Side-chain substitutions in a minibinder for a DUF4259 protein

The target is a DUF4259 domain-containing protein from Limnoglobus roseus.

Target sequence: MGSWGPEPWANDTASDWYDDLFEQTGFARRVEEAMRLDVSGDEETVRAAAYLVVVLARGTVWPGDRRAVLELAASKLQEMLDREDELDLPDHHLDRVREELQVLRDRLAGGRG

Starting binder sequence: NFNFSSKRMRRFAEEVLDELDELIEEAEEFAERSGGDRIARERAEALEEARERLEEYFEELAQ

The two are predicted to dock like this:
């Protein structure tokens, strides 16, 4: 009877499998689409999607263009802060947004860090 | 089960958690079958962490 070989026989095959899994689930697309919603009507959804980027857009975890998704998330959180008077968000929500934005910016700068 | 006032937020939360659960299950199986490959383990661990942190975050938003 046959023996069990190693898992993927090449690192490229393992990365292809992982990328395909994200495409099949649609997870990254859903997160990116949610981040593009208007902050004035959907700030909770935009925040949640950006938070997923905060947690997942590191190392080799996020498929595709990690820098692009970090930039999108940071721009949307900055927009919430720029429009805070209009959005009338509670102070503790704004504090959280500032903390999350700092993480994103550190990571975007993070060839240094 | 989160009690969001927004239907879009509730749908997003439900769908993204389902997708994370699928990603976690598959990534953990792959990491195990690969004999604990470092990148595979890091991916599975990050997805698990994200699931836990996101659930806590949704609880905060749904207050």
């Amino acid at each position: 009877m046959g023996s069990w070989g190693p898992e993927p026989w090449a690192n490229d095959t393992a990365s292809d499998w992982y990328d395909d899994l994200f495409e099949q689930t649609g997870f990254a697309r859903r997160v990116e689409e949610a981040m593009r919603l208007d902050v004035s009507g959907d700030e909770e959804t935009v925040r949640a999607a950006a938070y997923l980027v905060v947690v997942l857009a590191r190392g080799t975890v996020w498929p595709g263009d990690r820098r692009a998704v970090l930039e999108l998330a940071a721009s949307k959180l900055q927009e919430m802060l720029d429009r805070e008077d209009e959005l009338d968000l509670p102070d503790h929500h704004l504090d959280r947004v500032r903390e999350e934005l700092q993480v994103l910016r550190d990571r975007l700068a993070g060839g240094r860090g | 089960n989160f009690n969001f006032s927004s239907k879009r937020m509730r749908r997003f939360a439900e769908e993204v958690l389902d997708e994370l659960d699928e990603l976690i299950e598959e990534a953990e199986e792959f990491a195990e079958r690969s004999g604990g490959d470092r990148i595979a383990r890091e991916r599975a661990e990050a997805l698990e962490e994200a699931r836990e942190r996101l659930e806590e975050y949704f609880e905060e938003l749904a207050q």

All structures and binding effects described here are computed, and none is measured.

Trial 1 makes the substitutions E19D, A50G and Y57F, and the variant ranks higher than the starting design. In the binder's first helix, the shorter D19 lets go of target T25 but keeps the salt bridge to R30. In the second, G50 nearly withdraws from target V55 and L56. F57 gives up tyrosine's hydrogen bond to target R47 and its contacts with R96 and E100, yet still rests against R47, A48 and Y51. Binder L61 now reaches target E44. These mostly reduced contacts do not readily explain the gain. The variant becomes the reference, the best design so far, on which further trials build.

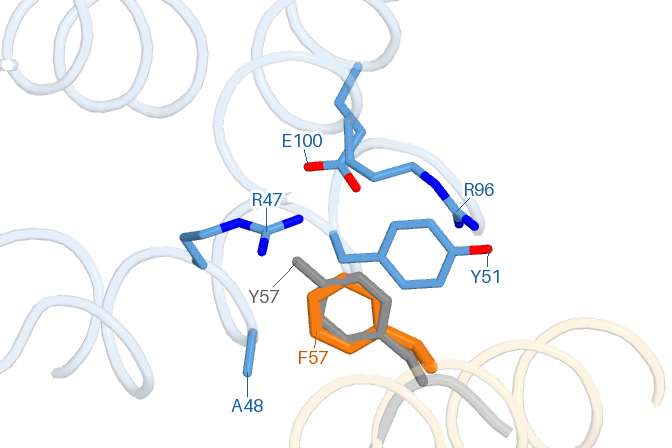
Y57F beside target R47, A48 and Y51, with the old side chain gray, the new one orange and target residues blue. The close-ups each come from a single predicted structure, whose polar contacts are dashed; the text follows the consensus of the predictions, so the two can differ.

Trial 2 combines R8E, F30Y and R43K, for a large predicted loss. Binder R8 had lain against target L37 and formed a salt bridge with D42. Glutamate loses both and brings a negative charge near that aspartate. Y30 preserves the packing on target A14 and W17, and K43 still meets target Y18 and hydrogen-bonds to T60, so the charge reversal is the likeliest cause.

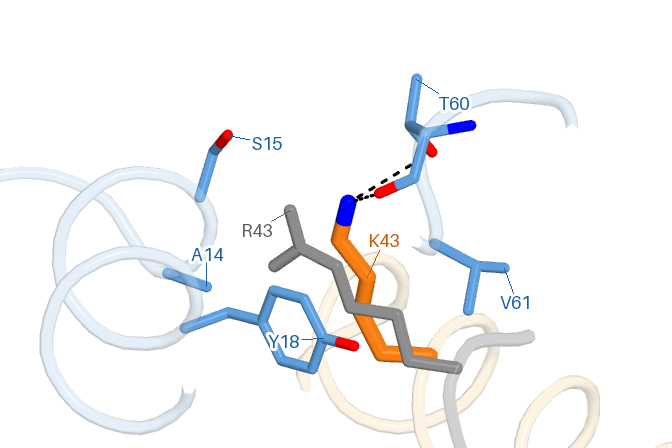
R43K with target Y18, T60 and V61.

Trial 3, with F12V, L20A and R43L, ranks far lower and yields no reliable bound structure. In the reference, binder F12 lies among target A34, T45, A48, A49 and L52, while L20 meets target F27. Smaller side chains probably leave this largely nonpolar surface poorly covered. Leucine at 43 also cannot supply arginine's hydrogen bond to the target T60 backbone.

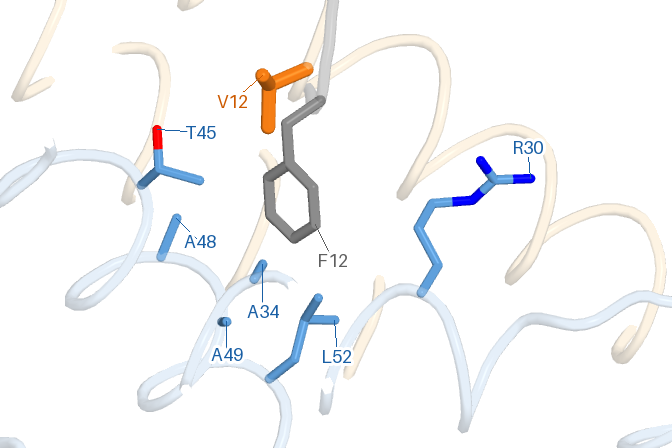
F12V laid onto the reference pose, among target A34, T45, A48 and A49.

Trial 4 introduces E15L, L23F and F57I, and is predicted to bind much more weakly. Its placement is uncertain, so only the old contacts offer clues. E15L removes a salt bridge to target R30. A ring may crowd the space that binder L23 fills among target L21, F22, T25 and F27, and isoleucine may cover target R47 and Y51 less well than flat F57.

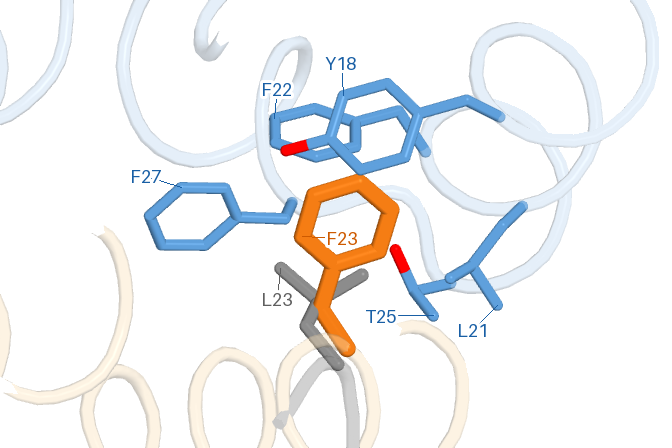
L23F laid onto the reference pose, near target L21, F22, T25 and F27.

Trial 5 alters the second helix with R43H, G50R and L54W. It ranks far worse, with no dependable docking. Histidine may be too short to reach the target T60 backbone. Arginine at 50 adds bulk and charge beside nonpolar target V55 and L56, and tryptophan may not fit where leucine touched target L52.

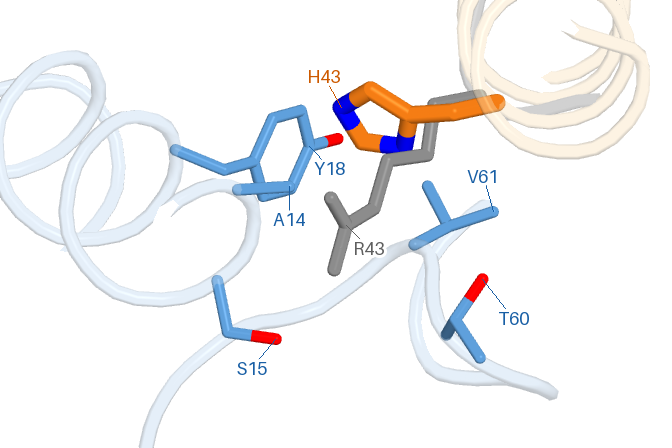
R43H laid onto the reference pose, near target Y18 and T60.

Trial 6 brings together D19Q, E22Q, R43M and F57I. The predicted loss is large, and the complex is not modelled with confidence. Glutamine at 19 cannot form the salt bridge to target R30, methionine at 43 cannot donate the hydrogen bond to target T60, and position 57 again loses its ring. E22Q, beside target T25, seems the mildest change, though the effects cannot be separated.

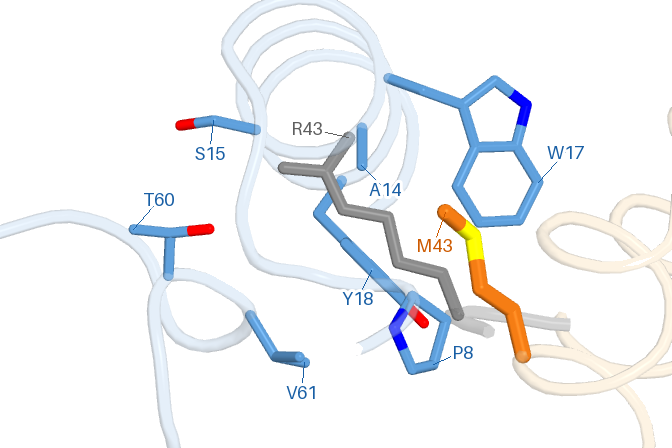
R43M with target Y18, T60 and V61.

Trial 7 tests V16M, E22F, F30M and R53L, and ranks much lower, without a trustworthy binding arrangement. Compact binder V16 had sat among target F27, R30 and L52, where a longer methionine may be hard to accommodate. The other substitutions change the side chains facing target T25, W17 and V55, respectively, and could also contribute.

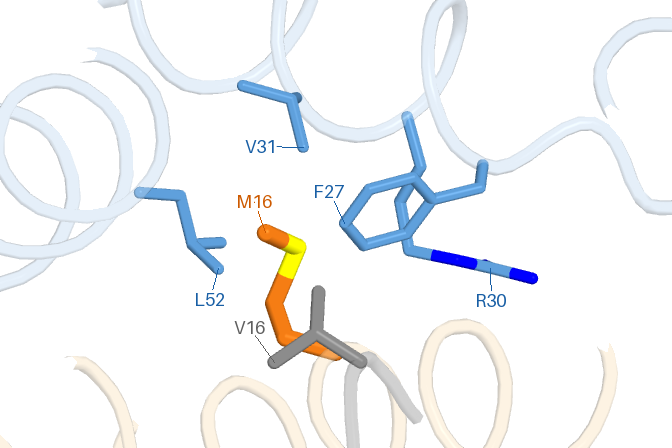
V16M laid onto the reference pose, near target F27, R30 and L52.

Trial 8 carries R8M, F12M, A46G and R53A, and is predicted to bind far worse. No clear placement emerges. Methionines remove the charge that paired with target D42 and the ring that covered target A48 and A49, plausibly loosening the start of the first helix. The other substitutions shorten the side chains facing target V61 and V55.

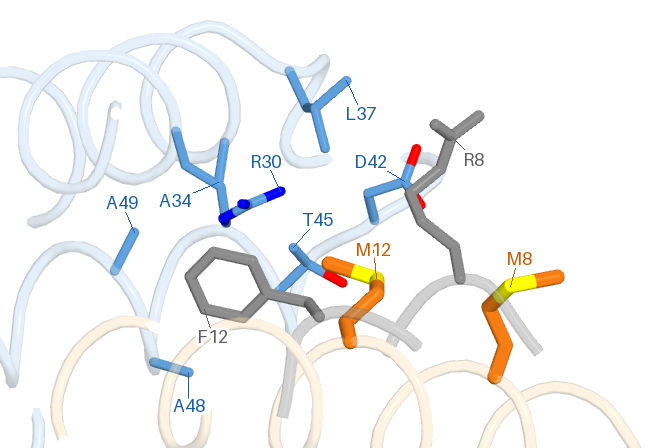
F12M and R8M laid onto the reference pose, near target L37, D42, T45 and A48.

Trial 9 makes F30L, F57N and L61F, and the result ranks far below the reference, with its position on the target unresolved. Small, polar asparagine seems a poor replacement for the ring against target A48 and Y51. Leucine at 30 alters the packing on target W17, while phenylalanine at 61 adds bulk near target E44.

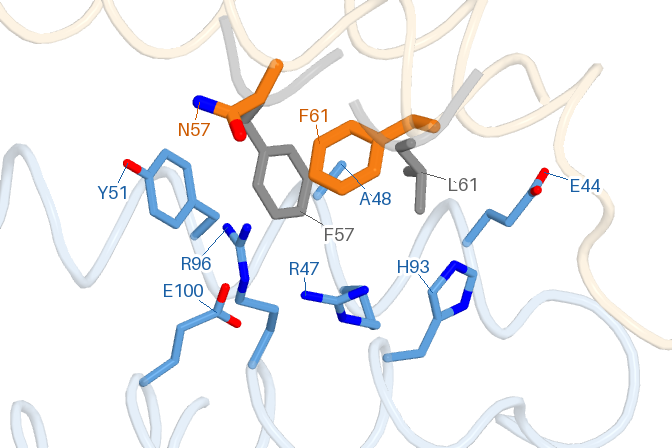
F57N and L61F laid onto the reference pose, near target E44, R47, A48 and Y51.

Trial 10 applies F4R, F12D and G50M, giving a large predicted loss and no credible complex. Binder F4, in the opening loop, only grazed target E44, and G50 hardly met target V55 and L56. F12D is the stronger suspect, since burying a carboxylate among target alanines and L52 would strip away its water with little compensation.

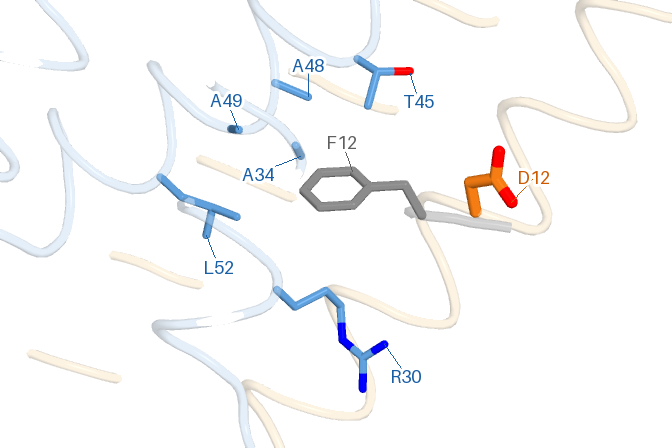
F12D laid onto the reference pose, among target A34, A48, A49 and L52.

Trial 11 combines E22F, E26K, F30M and A46G, and is predicted to bind more tightly. F22 keeps the contact with target T25 and extends to L21, adding nonpolar cover that may account for some of the gain. K26 stays on target L21 and trades W17 for W9. M30 keeps target W17 but leaves A14, and G46 only brushes target V61. Because E22F, F30M and A46G also appeared in trial 7 or 8, those losses probably involved their companion substitutions. This variant becomes the reference.

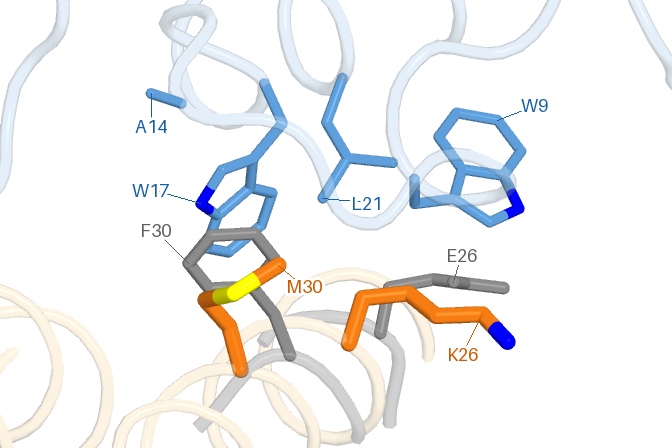
E26K and F30M with target W9, W17 and L21.

Trial 12 introduces S5K, M9A and E15S, for a predicted gain. Alanine at 9 gives up target A48 but keeps E44 and T45, and forms a backbone hydrogen bond with T45. Binder K5 and S6 now make backbone hydrogen bonds with target E44, and F4 settles against it. Removing methionine's bulk may let this end of the binder approach more closely. S15 replaces a salt bridge to target R30 with a hydrogen bond, suggesting that this position needs no charge. All three substitutions pass into the reference.

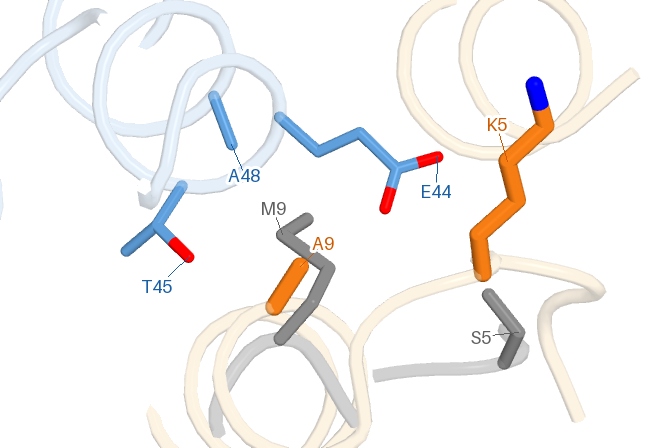
M9A and S5K with target E44, T45 and A48.

Trial 13 makes K5R, A27V, R43E and E49V, and ranks far worse. Binder R5 adds salt bridges to target E43 and E44, and V27 reaches target Y18. However, the binder's new glutamate at 43 loses the hydrogen bond to the target T60 backbone and scarcely meets Y18, while V49 abandons the salt bridge to target R58. These losses on the second helix appear to outweigh the additions.

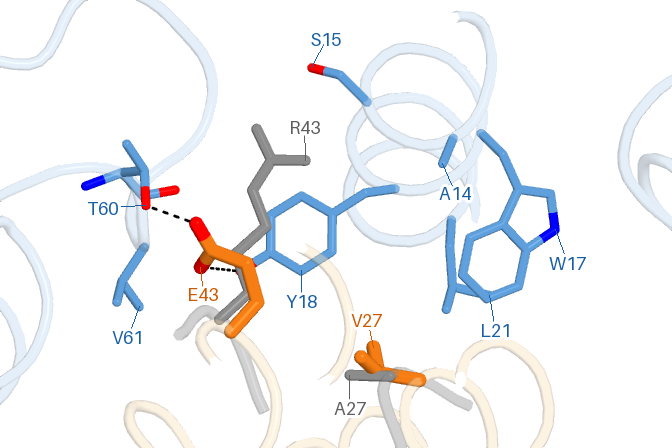
R43E and A27V with target W17, Y18, T60 and V61.

Trial 14, with F4K, M30Y and E60W, is predicted to bind worse. Y30 adds contact with target A14, and W60 exchanges a salt bridge to target R96 for packing on H92, H93 and R96. K4 no longer holds target E44, and the neighboring binder K5 loses its backbone hydrogen bond there. A loosened loop or the missing salt bridge could explain the decline.

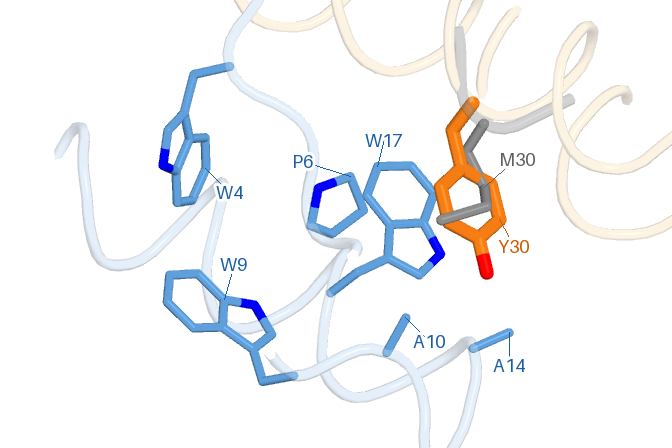
M30Y with target A14 and W17.

Trial 15 tests L20K, L23A, R53Y and F57L. It ranks much lower, and no bound structure can be trusted. Lysine puts a charge where binder L20 met target F27 and L56, and alanine likely leaves a gap beside target L21, F22 and F27. Position 57 loses its ring, and tyrosine at 53 brings a new one beside target V55.

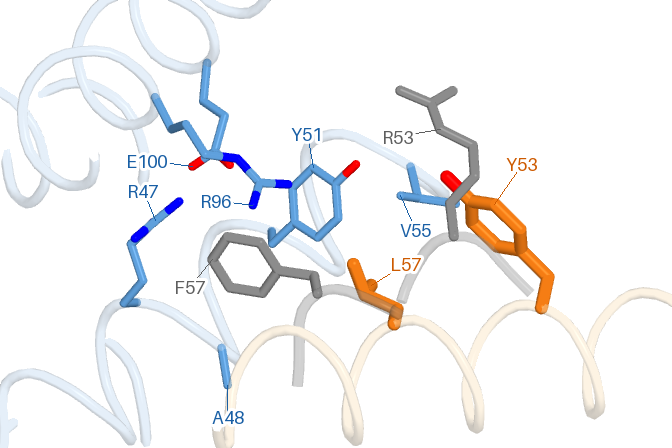
F57L and R53Y laid onto the reference pose, near target R47, Y51 and V55.

Trial 16 combines E29R, M30F and R53A, and ranks about level with the reference, which is retained. Position 29 makes no lasting target contact with either side chain. F30 keeps target W17 and adds D12. A53 largely loses target V55, but also removes a positive charge near target R58. These positions seem tolerant, although opposing effects may cancel.

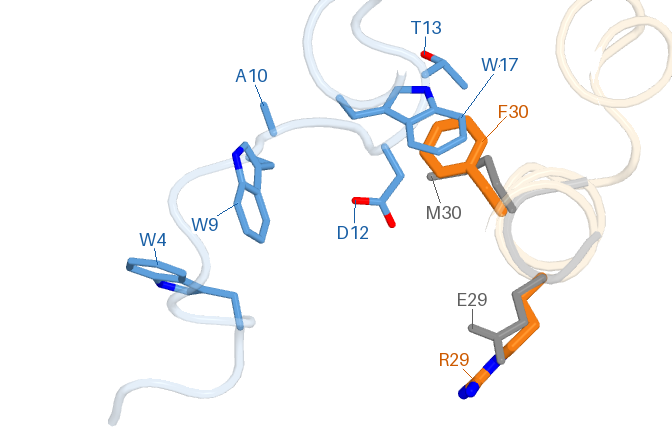
M30F and E29R with target D12 and W17.

The best design comes from trial 12 and carries the substitutions of trials 1, 11 and 12. It ranks far higher than the starting design, with a confidently predicted interface.

Final binder sequence: NFNFKSKRARRFAESVLDDLDFLIEKAEEMAERSGGDRIARERAEGLEEGRERLEEFFEELAQ

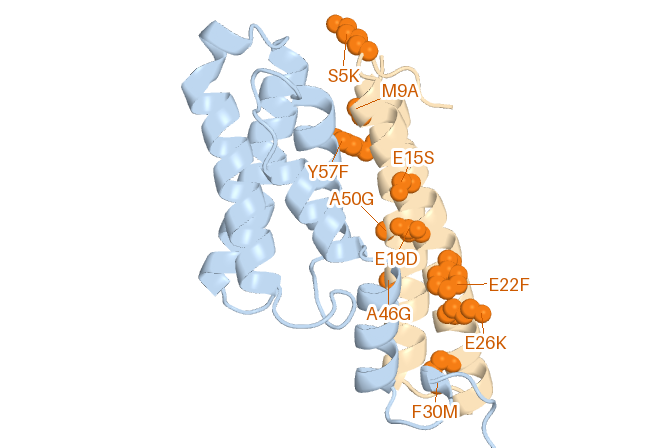
The final complex, with the target pale blue, the binder pale orange and side chains that differ from the start as orange spheres.

Since every trial changes several residues, the preferences at single positions are inferences. The predictions favor a nonpolar binder face, with phenylalanine at 12 against target A34, A48 and A49, compact V16, L20 and L23 around target F27, and phenylalanine at 57 against target R47 and Y51. F22 extends this face over target L21, and either methionine or phenylalanine at 30 suits target W17.

Around that face, the predictions favor complementary charges: binder R8 with target D42, D19 with target R30, E49 with target R58 and E60 with target R96. Binder R43 supplies a long hydrogen-bond donor for the target T60 backbone. Small side chains at 9, 46 and 50 accompany the gains, as do backbone hydrogen bonds between the binder's opening loop and target E44. The changes to avoid, on these predictions, are replacing the ring at 12 or 57 with a nonaromatic side chain, putting charge into the nonpolar face, adding bulk at 16, 23 or 50, and reversing the charge at 8 or 43.